# Reading the interface of a nanobody, one mutant at a time

The target is N-(5'-phosphoribosyl)anthranilate isomerase from Xylella fastidiosa.

Target sequence: MNIPPYRTRIKFCGMTRVGDVRLASELGVDAVGLIFASGSSRLLTVSAACAIRRTVAPMVNVVALFQNNSADEIHTVVRTVRPTLLQFHGKEEDAFCRTFNVPYLKAIPMAGAEAKRICTRTLYLKYPNAAGFIFDSHLKGGTGQTFDWSRLPIDLHHPFLLAGGITPENVFDAIAATVPWGVDVSSGIELQPGIKDGDKMRQFVEEVRRADGRRQFGVA

Starting nanobody, numbered sequentially along the chain: EVQLVESGGGLVQPGGSLRLSCAASGFTFSNRDVIGWVRRAPGKGEELVARISLSYDHTSYADSVKGRFTISADISKNTAYLQMNSLRVEDTAVYYCARYHVDFGSFEYGTVYWGQGTLVTVSS

In silico complex, binder last:
């Protein structure tokens, strides 16, 4: 029958510089994220996003990230930046998300007691038109660098991307524990907010590929 | 019909041990499965106590059971296991086996199968 994916997808989110996007493209990531949510330290103007968009390599997805933005703001981004996917991080409902005629990902916060009550079956019913989900997990403890994937429900809706506190140092374990469609990283590969670290970007990709190499001993 | 059947529950004294089994029928466990044990104590919500990803042979455990419980699977016997040692009164719960399939080309991709549960009671 069909073979499971050998390759975990990689999304580098919060891209703000052309040079970082060029490196992401050279490293073979599947997607770059451009943020239009007000209040983000990685927020882009449409003009800056267009400059970045022009440097994205073919077959790399451009994901525009929103959080409770107005429809007019989203339409402007769709028409001018021309993302290949939208990502909704707020309280947006399926009916709103689907009005822009671009496939969308819905982000689901997994932190706290409320997250443990979310049945992934209800997410499927609530967002029937989502192309997939991003499950955003917070780091365990006070360090911000520990990620406890044992707290994630076993029945996560799929295909799903895993986000939240993922770093080059922990991404292998995150993949091994949860077997996601992809991983989404922002601060874990940065020197500072919005400024990526090339060595961390390379290390991150290497660790994902190492996890994929371990997995390929399954069915051919 | 597709089902997971848990067994091995029962009454045990604090400090004792039990081994739970989860047998699959109507389908076969594969390297493409993630298997978990979830428990529900009286008046409490669900807690994922152990998880194994078969393609990575990677196990993880809730802090509450780490060092005392061990999850394993034997694909040739189509069965997963939870070895529970040094049991405590707070481990009293109904224990459910669950399976998540990650073969993207399979009709079963994304399907989560749940067992009906087996009761574990730890009391003196």
């Amino acid at each position: 029958m069909n073979i499971p994916p050998y390759r975990t997808r990689i999304k580098f989110c919060g891209m703000t510089r052309v040079g970082d996007v060029r490196l992401a493209s050279e490293l073979g990531v599947d997607a770059v994220g451009l943020i239009f949510a007000s209040g983000s330290s990685r927020l882009l103007t449409v003009s800056a996003a267009c400059a970045i968009r022009r440097t994205v390599a073919p077959m790399v997805n451009v994901v525009a990230l929103f959080q409770n933005n107005s429809a007019d703001e989203i339409h402007t981004v769709v028409r001018t930046v021309r993302p290949t996917l939208l990502q909704f991080h707020g309280k947006e409902e399926d009916a709103f998300c689907r009005t822009f005629n671009v496939p969308y990902l819905k982000a689901i916060p997994m932190a706290g007691a409320e997250a443990k009550r979310i049945c992934t079956r209800t997410l499927y019913l609530k967002y029937p038109n989502a192309a997939g989900f991003i499950f955003d997990s917070h780091l365990k403890g006070g360090t911000g660098q520990t990620f406890d994937w044992s707290r994630l429900p076993i029945d996560l809706h799929h295909p799903f991307l895993l986000a939240g506190g993922i770093t080059p140092e922990n991404v292998f374990d995150a993949i091994a524990a949860t077997v996601p469609w992809g991983v989404d990283v922002s601060s874990g590969i940065e020197l500072q907010p919005g400024i990526k670290d090339g060595d961390k970007m390379r290390q991150f990709v290497e660790e994902v590929r190492r996890a994929d190499g371990r997995r390929q001993f399954g069915v051919a | 019909e597709v089902q997971l059947v848990e067994s091995g529950g029962g009454l045990v004294q604090p400090g004792g041990s039990l081994r739970l089994s989860c047998a699959a029928s109507g389908f076969t466990f594969s390297n493409r499965d993630v298997i978990g044990w979830v428990r529900r104590a009286p008046g409490k919500g669900e807690e994922l106590v152990a998880r194994i990803s078969l393609s990575y042979d990677h196990t993880s455990y809730a802090d509450s059971v780490k060092g005392r419980f061990t999850i394993s699977a034997d694909i040739s016997k189509n069965t997963a296991y939870l070895q529970m040692n040094s049991l405590r009164v707070e481990d009293t719960a109904v224990y459910y086996c669950a399976r998540y399939h990650v073969d993207f080309g399979s009709f079963e991709y994304g399907t989560v199968y749940w067992g009906q549960g087996t009761l574990v009671t730890v009391s003196s």

Every structure and binding outcome here comes from computation, not from experiment.

## 1. R51T

What happens when the long arginine at the binder's position 51, in CDR2, becomes threonine?

Result: The mutant is predicted to bind worse than the starting design, which remains the reference (the best design so far). R51 hydrogen-bonds to the backbone of target loop residues L152 and P153. Threonine is probably too short to reach them, and the mutant cannot be placed reliably.

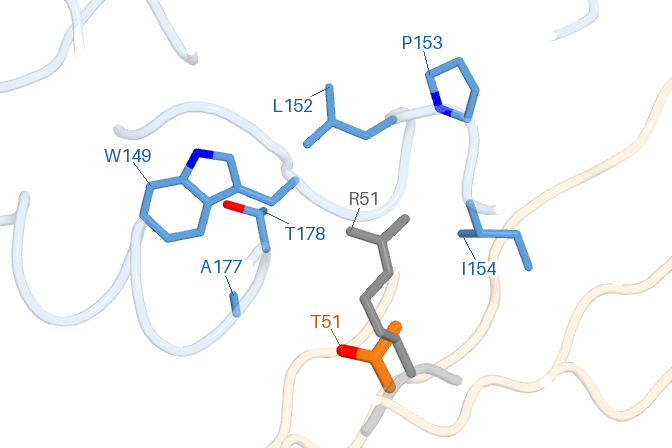
R51T near target L152 and P153, with the old side chain gray, the new one orange and target residues blue. Dashes in these pictures mark polar contacts in a single prediction; the discussion ignores those that don't recur across predictions.

## 2. S55K+Y56W

How does CDR2 respond to two larger side chains, side by side?

Result: The pair comes out behind in the prediction. Binder S55 only grazes target R215, but Y56 lies against target I175, A176, V179, A211, R214 and R215 and hydrogen-bonds to the A211 backbone. The mutant's position is uncertain. Tryptophan may fit this largely helical surface poorly, though either replacement could be responsible.

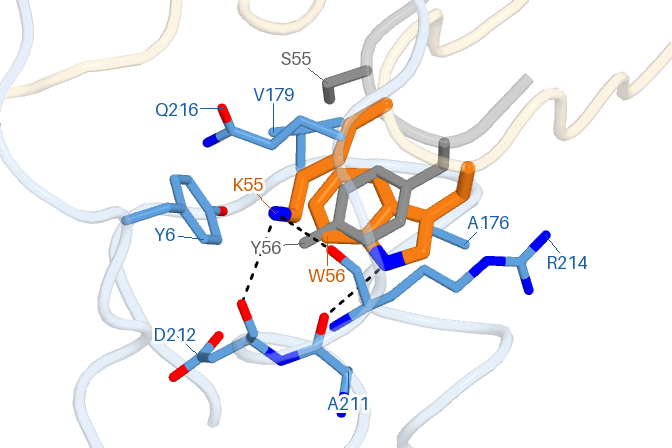
S55K+Y56W beside target A176, V179, A211 and R214.

## 3. Y100W+F104M

What if two aromatic residues in CDR3 become tryptophan and methionine?

Result: The combination is predicted to be damaging. In the reference, Y100 rests on target H158 and F104 on target W181. Changing their shapes may spoil this packing, but no dependable complex emerges, and the two effects cannot be separated.

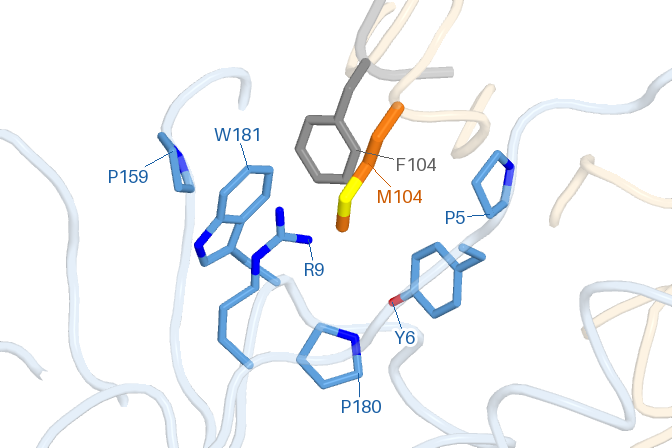
F104M near target P5, Y6 and W181.

## 4. R32N

What follows when an arginine in CDR1 becomes a small, neutral asparagine?

Result: The mutant is predicted to bind far better and becomes the reference. R32 only brushes target I3, P4 and R215, whereas N32 hydrogen-bonds to R215. Binder S55 also gains a backbone-to-backbone hydrogen bond with target Q216. A neutral hydrogen-bond acceptor plausibly suits the target's arginine better than another positive charge does.

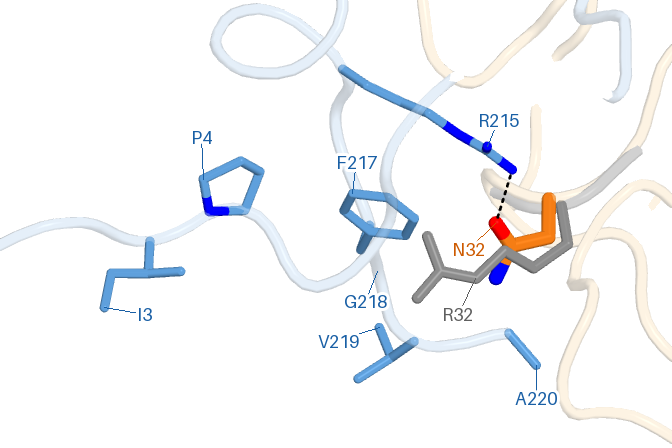
R32N with target I3, P4 and R215.

## 5. S55G

Does it matter if position 55 in CDR2 loses its side chain?

Result: The replacement is predicted to be strongly damaging. S55 sits against target R215 and shares a backbone hydrogen bond with Q216, while G55 merely skims target R214, R215 and V219. Binder N31 and Y56 gain hydrogen bonds to R215, but binder V102 loses its own. Glycine's flexibility may unsettle the backbone pairing with Q216.

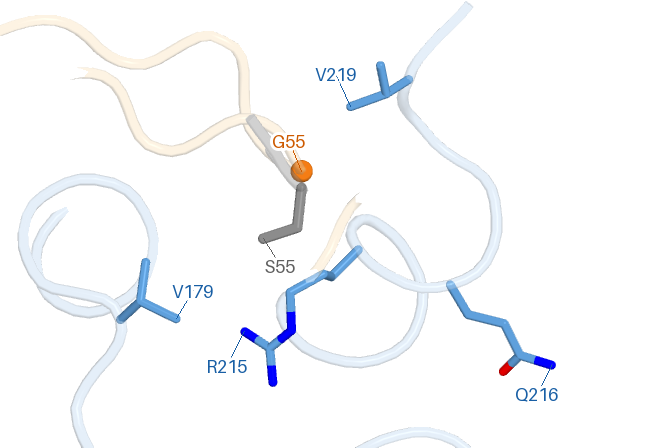
S55G beside target R215, Q216 and V219.

## 6. H58L

How does leucine compare with histidine at position 58 in CDR2?

Result: Leucine comes out far behind in the prediction. H58 lies against A176 and A177 on a target helix, and the mutant has no trustworthy placement. A flat ring may fit over these small alanines better than a branched side chain.

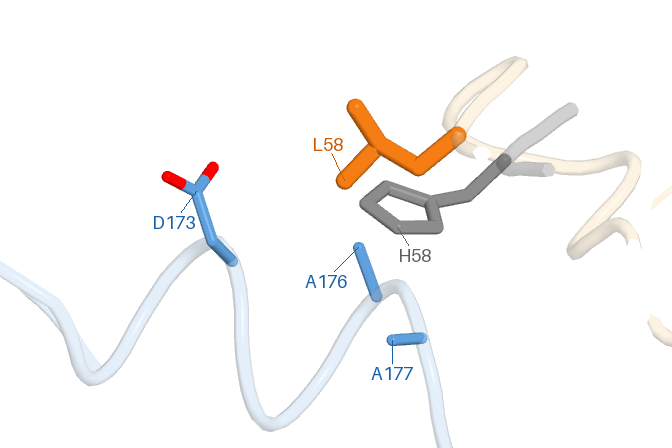
H58L near target D173, A176 and A177.

## 7. Y109F

What is the effect of removing just the hydroxyl from this CDR3 tyrosine?

Result: The mutant is predicted to bind much worse. In the reference, Y109 leans on target P159, and with F109 the binding arrangement is unresolved. Phenylalanine keeps the ring, so this packing contact does not explain the loss.

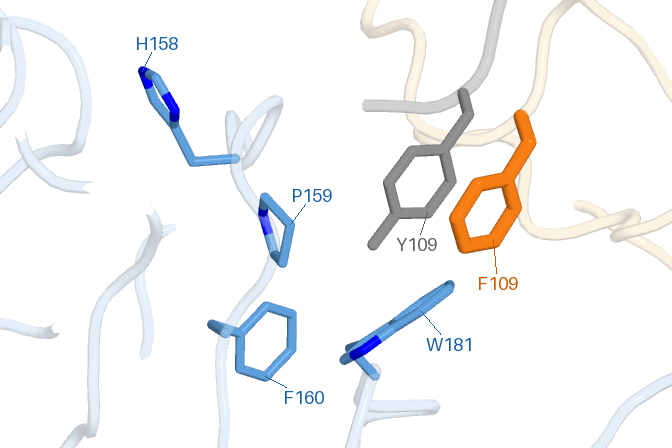
Y109F with target H158, P159 and W181.

## 8. S55Q

What does a longer polar side chain do at position 55 in CDR2?

Result: Glutamine is predicted to be highly damaging. S55 lies close against target R215, with its backbone bonded to that of Q216. The extra length may crowd this approach, although the mutant's structure is too uncertain to show it.

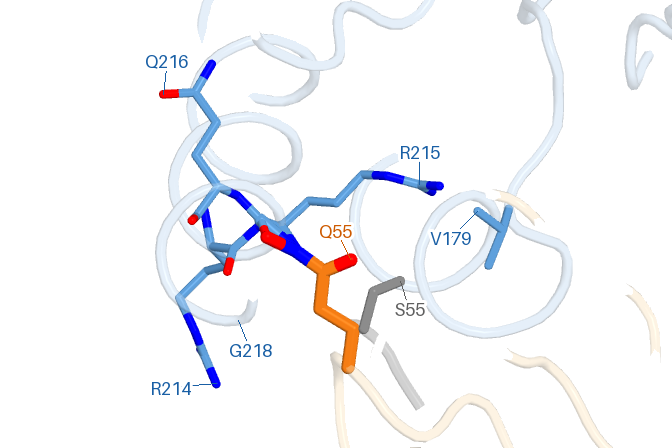
S55Q near target R214, R215 and Q216.

## 9. V102I

How much difference does one extra carbon make at position 102 in CDR3?

Result: The prediction puts the mutant far behind. V102 touches target V179 and has a backbone hydrogen bond with target R215. Isoleucine yields no convincing complex, perhaps because there is little spare room here.

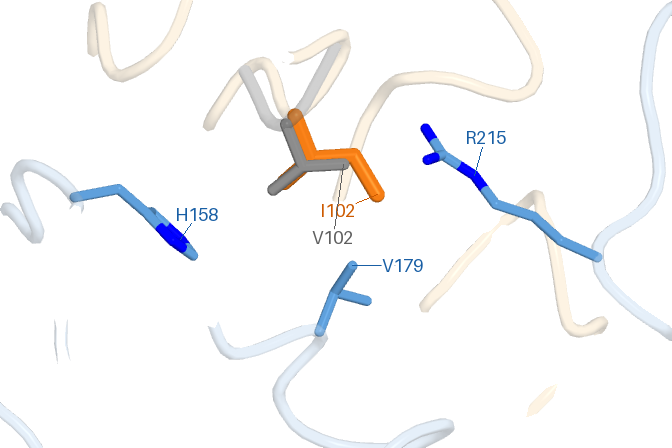
V102I with target H158, V179 and R215.

## 10. Y100R+G110A

What happens when CDR3 takes an arginine at position 100 and a methyl group at 110?

Result: The pair is predicted to be advantageous, and both replacements join R32N in the reference. Y100 rests on target L156, whereas R100 hydrogen-bonds to the backbone of target P153, I154 and T178 and lies against F160. Arginine's hydrogen-bond donors are natural partners for backbone carbonyls. Where G110 hardly meets target H157, A110 pairs with it backbone to backbone.

Elsewhere, binder V34 gains contact with target I154, and binder R51 with target A177. The hydrogen bonds from R51 to target L152 and from S55 to target Q216 disappear, as does Y56's packing against target I175. This mutant alone cannot divide the credit between its replacements.

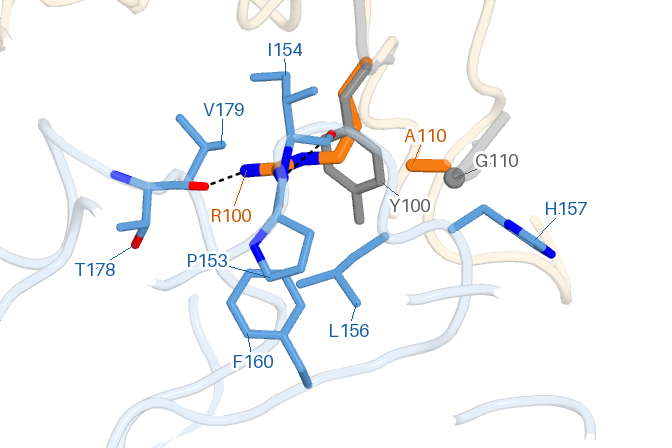
Y100R+G110A among target P153, I154, H157, F160 and T178.

## 11. Y109E

How does an acidic side chain fare in place of the CDR3 tyrosine at 109?

Result: It is predicted to bind worse. Y109 now spreads across target H157, H158, P159, F160, P180 and W181 and hydrogen-bonds to the V179 backbone. E109 gains a hydrogen bond to H158 but touches only H157 and H158, and binder R100 lets go of target P153 and I154. Glutamate probably covers this ring-rich patch too poorly.

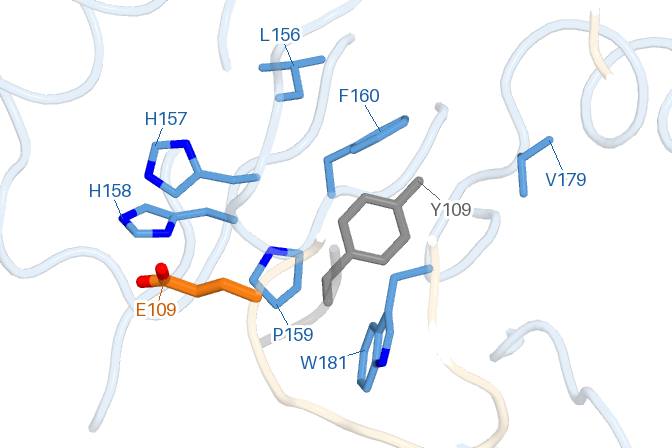
Y109E beside target H157, H158, P159 and W181.

## 12. R100K

Does the choice of positive side chain matter at position 100 in CDR3?

Result: Lysine is predicted to be tolerated, ranking about level, and the reference keeps arginine. K100 retains the hydrogen bond to the target's T178 backbone but gives up those to P153 and I154, along with the F160 contact. A long, positive donor may be the main requirement, though gains elsewhere, such as binder N31 bonding to target R215, could compensate.

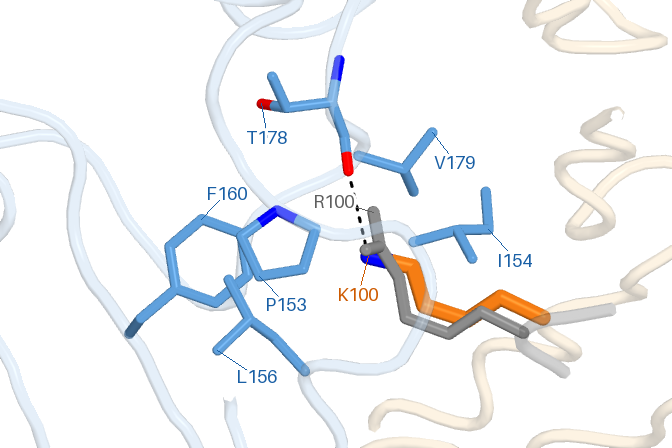
R100K near target P153, I154, F160 and T178.

## 13. R100Y

What if position 100 returns to tyrosine while A110 stays?

Result: The mutant comes out far behind in the prediction. R100 engages the target backbone at P153, I154 and T178, whereas the tyrosine version cannot be positioned with confidence. This suggests that G110A alone does not account for the gain in mutant 10.

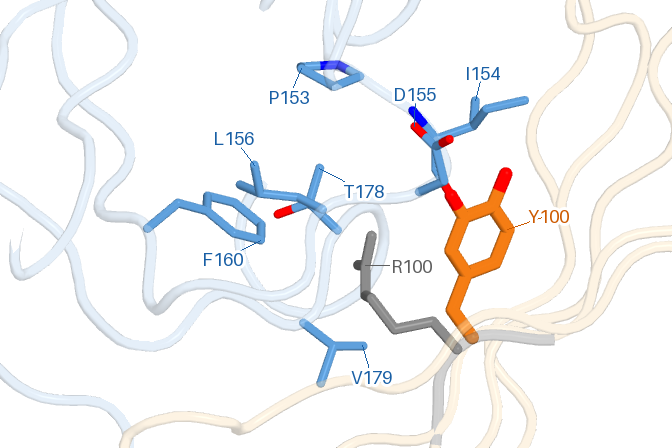
R100Y with target P153, I154, L156 and T178.

## 14. A110M

What does a longer hydrophobic side chain bring to position 110 in CDR3?

Result: Methionine is predicted to be damaging. M110 presses against target H157, F160 and W181, but A110's backbone hydrogen bond with H157 is gone. Binder Y109 also loses contact with H157, and R100 its bond to target P153. The added bulk seems to disturb more than it supplies.

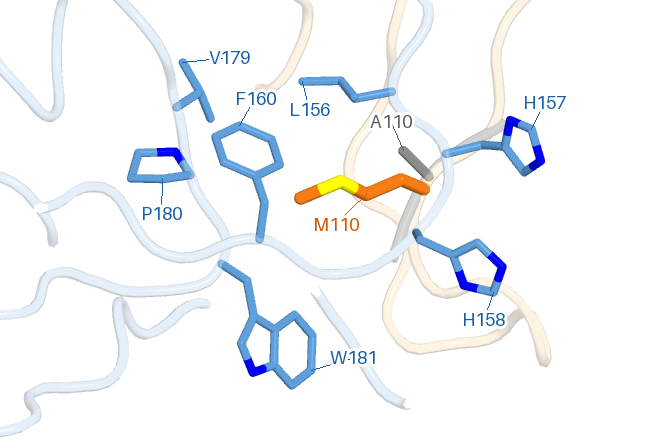
A110M beside target H157, F160 and W181.

## 15. I35F+Y109T

What comes of adding a ring in CDR1 while removing one from CDR3?

Result: This mutant is predicted to bind worse. Binder position 35 scarcely reaches target I154 with either side chain. T109 keeps only P159 and W181 from the tyrosine's broad patch on the target and lacks its bond to V179, while binder R51 and R100 shift backbone partners. The loss at 109 is the likelier cause, but neither replacement is tested alone.

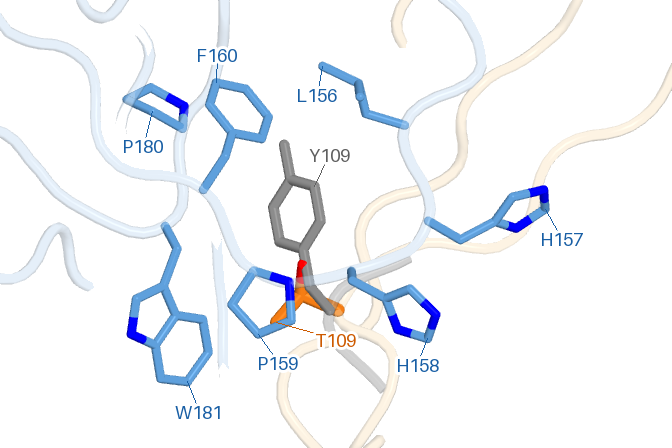
Y109T near target H158, P159, P180 and W181.

## 16. S55G

How does glycine at position 55 in CDR2 fare in the present reference?

Result: It is predicted to be advantageous and is carried into the reference. S55's packing against target R215 gives way to light contact with R214, R215 and G218, while binder V102 and Y109 both gain contact with target Y6.

The same replacement falls far behind in mutant 5, whose reference has a backbone bond between S55 and target Q216. That bond is already absent here, so glycine's flexibility may cost less and help the binder settle.

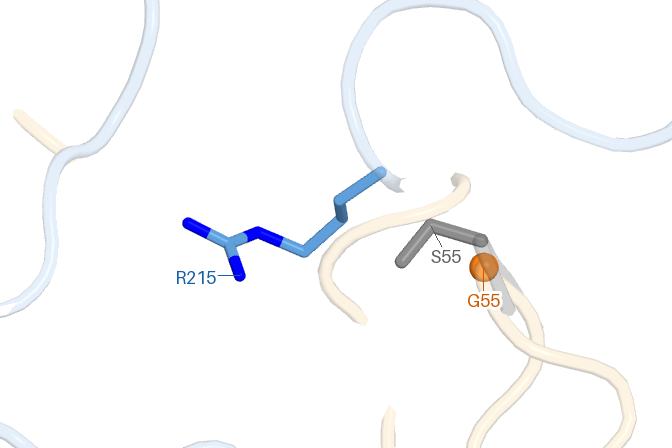
S55G next to target R215.

## 17. R100Y

With G55 in place, how does tyrosine compare with arginine at position 100?

Result: The mutant is predicted to bind far worse, so R100 stays. Arginine still bonds to the backbone of target P153, I154 and T178 and rests on F160, and tyrosine again gives no reliable complex. The preference for a flexible, positive donor appears to hold with either residue at 55.

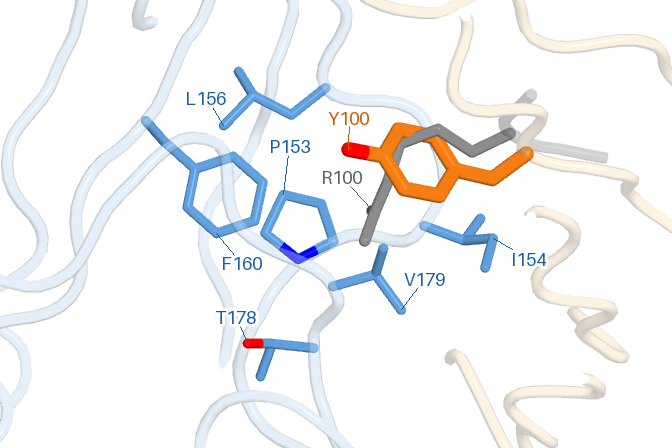
R100Y among target P153, I154, F160 and T178.

## What this target wants from a binder

The best design overall is mutant 16, which carries R32N+S55G+Y100R+G110A. It is predicted to bind far better than the start, and its interface is modelled with confidence.

Final sequence: EVQLVESGGGLVQPGGSLRLSCAASGFTFSNNDVIGWVRRAPGKGEELVARISLGYDHTSYADSVKGRFTISADISKNTAYLQMNSLRVEDTAVYYCARRHVDFGSFEYATVYWGQGTLVTVSS

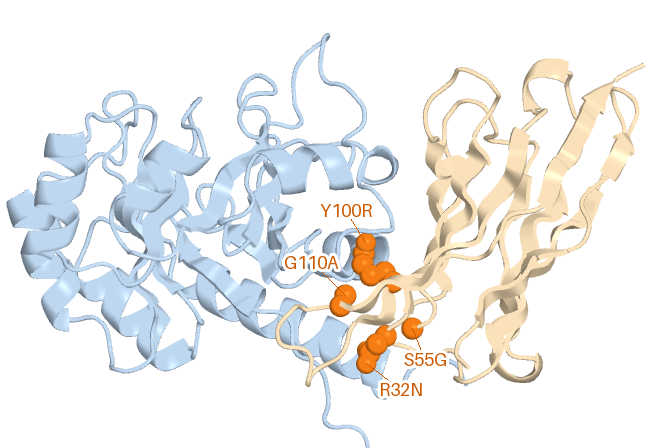
The whole final complex, with the target pale blue, the binder pale orange and side chains that differ from the start as orange spheres.

Along the target's stretch from L152 to F160 and the nearby T178 to W181, the predictions favor hydrogen bonds to the backbone combined with broad aromatic packing. In the binder, this means arginine at 51, arginine or lysine at 100, tyrosine at 109 and a small alanine at 110. Binder V34, A98, V112 and W114 add packing around target I154 and D155, though none is varied here.

Against the target's helices, the predictions favor a neutral asparagine at binder position 32 facing R215, and histidine at 58 over A176 and A177. Binder Y56 bridges the helices and F104 covers target P4 to Y6, but each is changed only as part of a pair, so their individual requirements are less certain. Valine is favored over isoleucine at 102, beside target Y6 and V179.

The predictions argue against added bulk at binder positions 55, 102 and 110, against shortening R51 and against replacing Y109, even with phenylalanine. They favor glycine at 55 only once Y100R+G110A is present, so a replacement is best judged in the design that will carry it.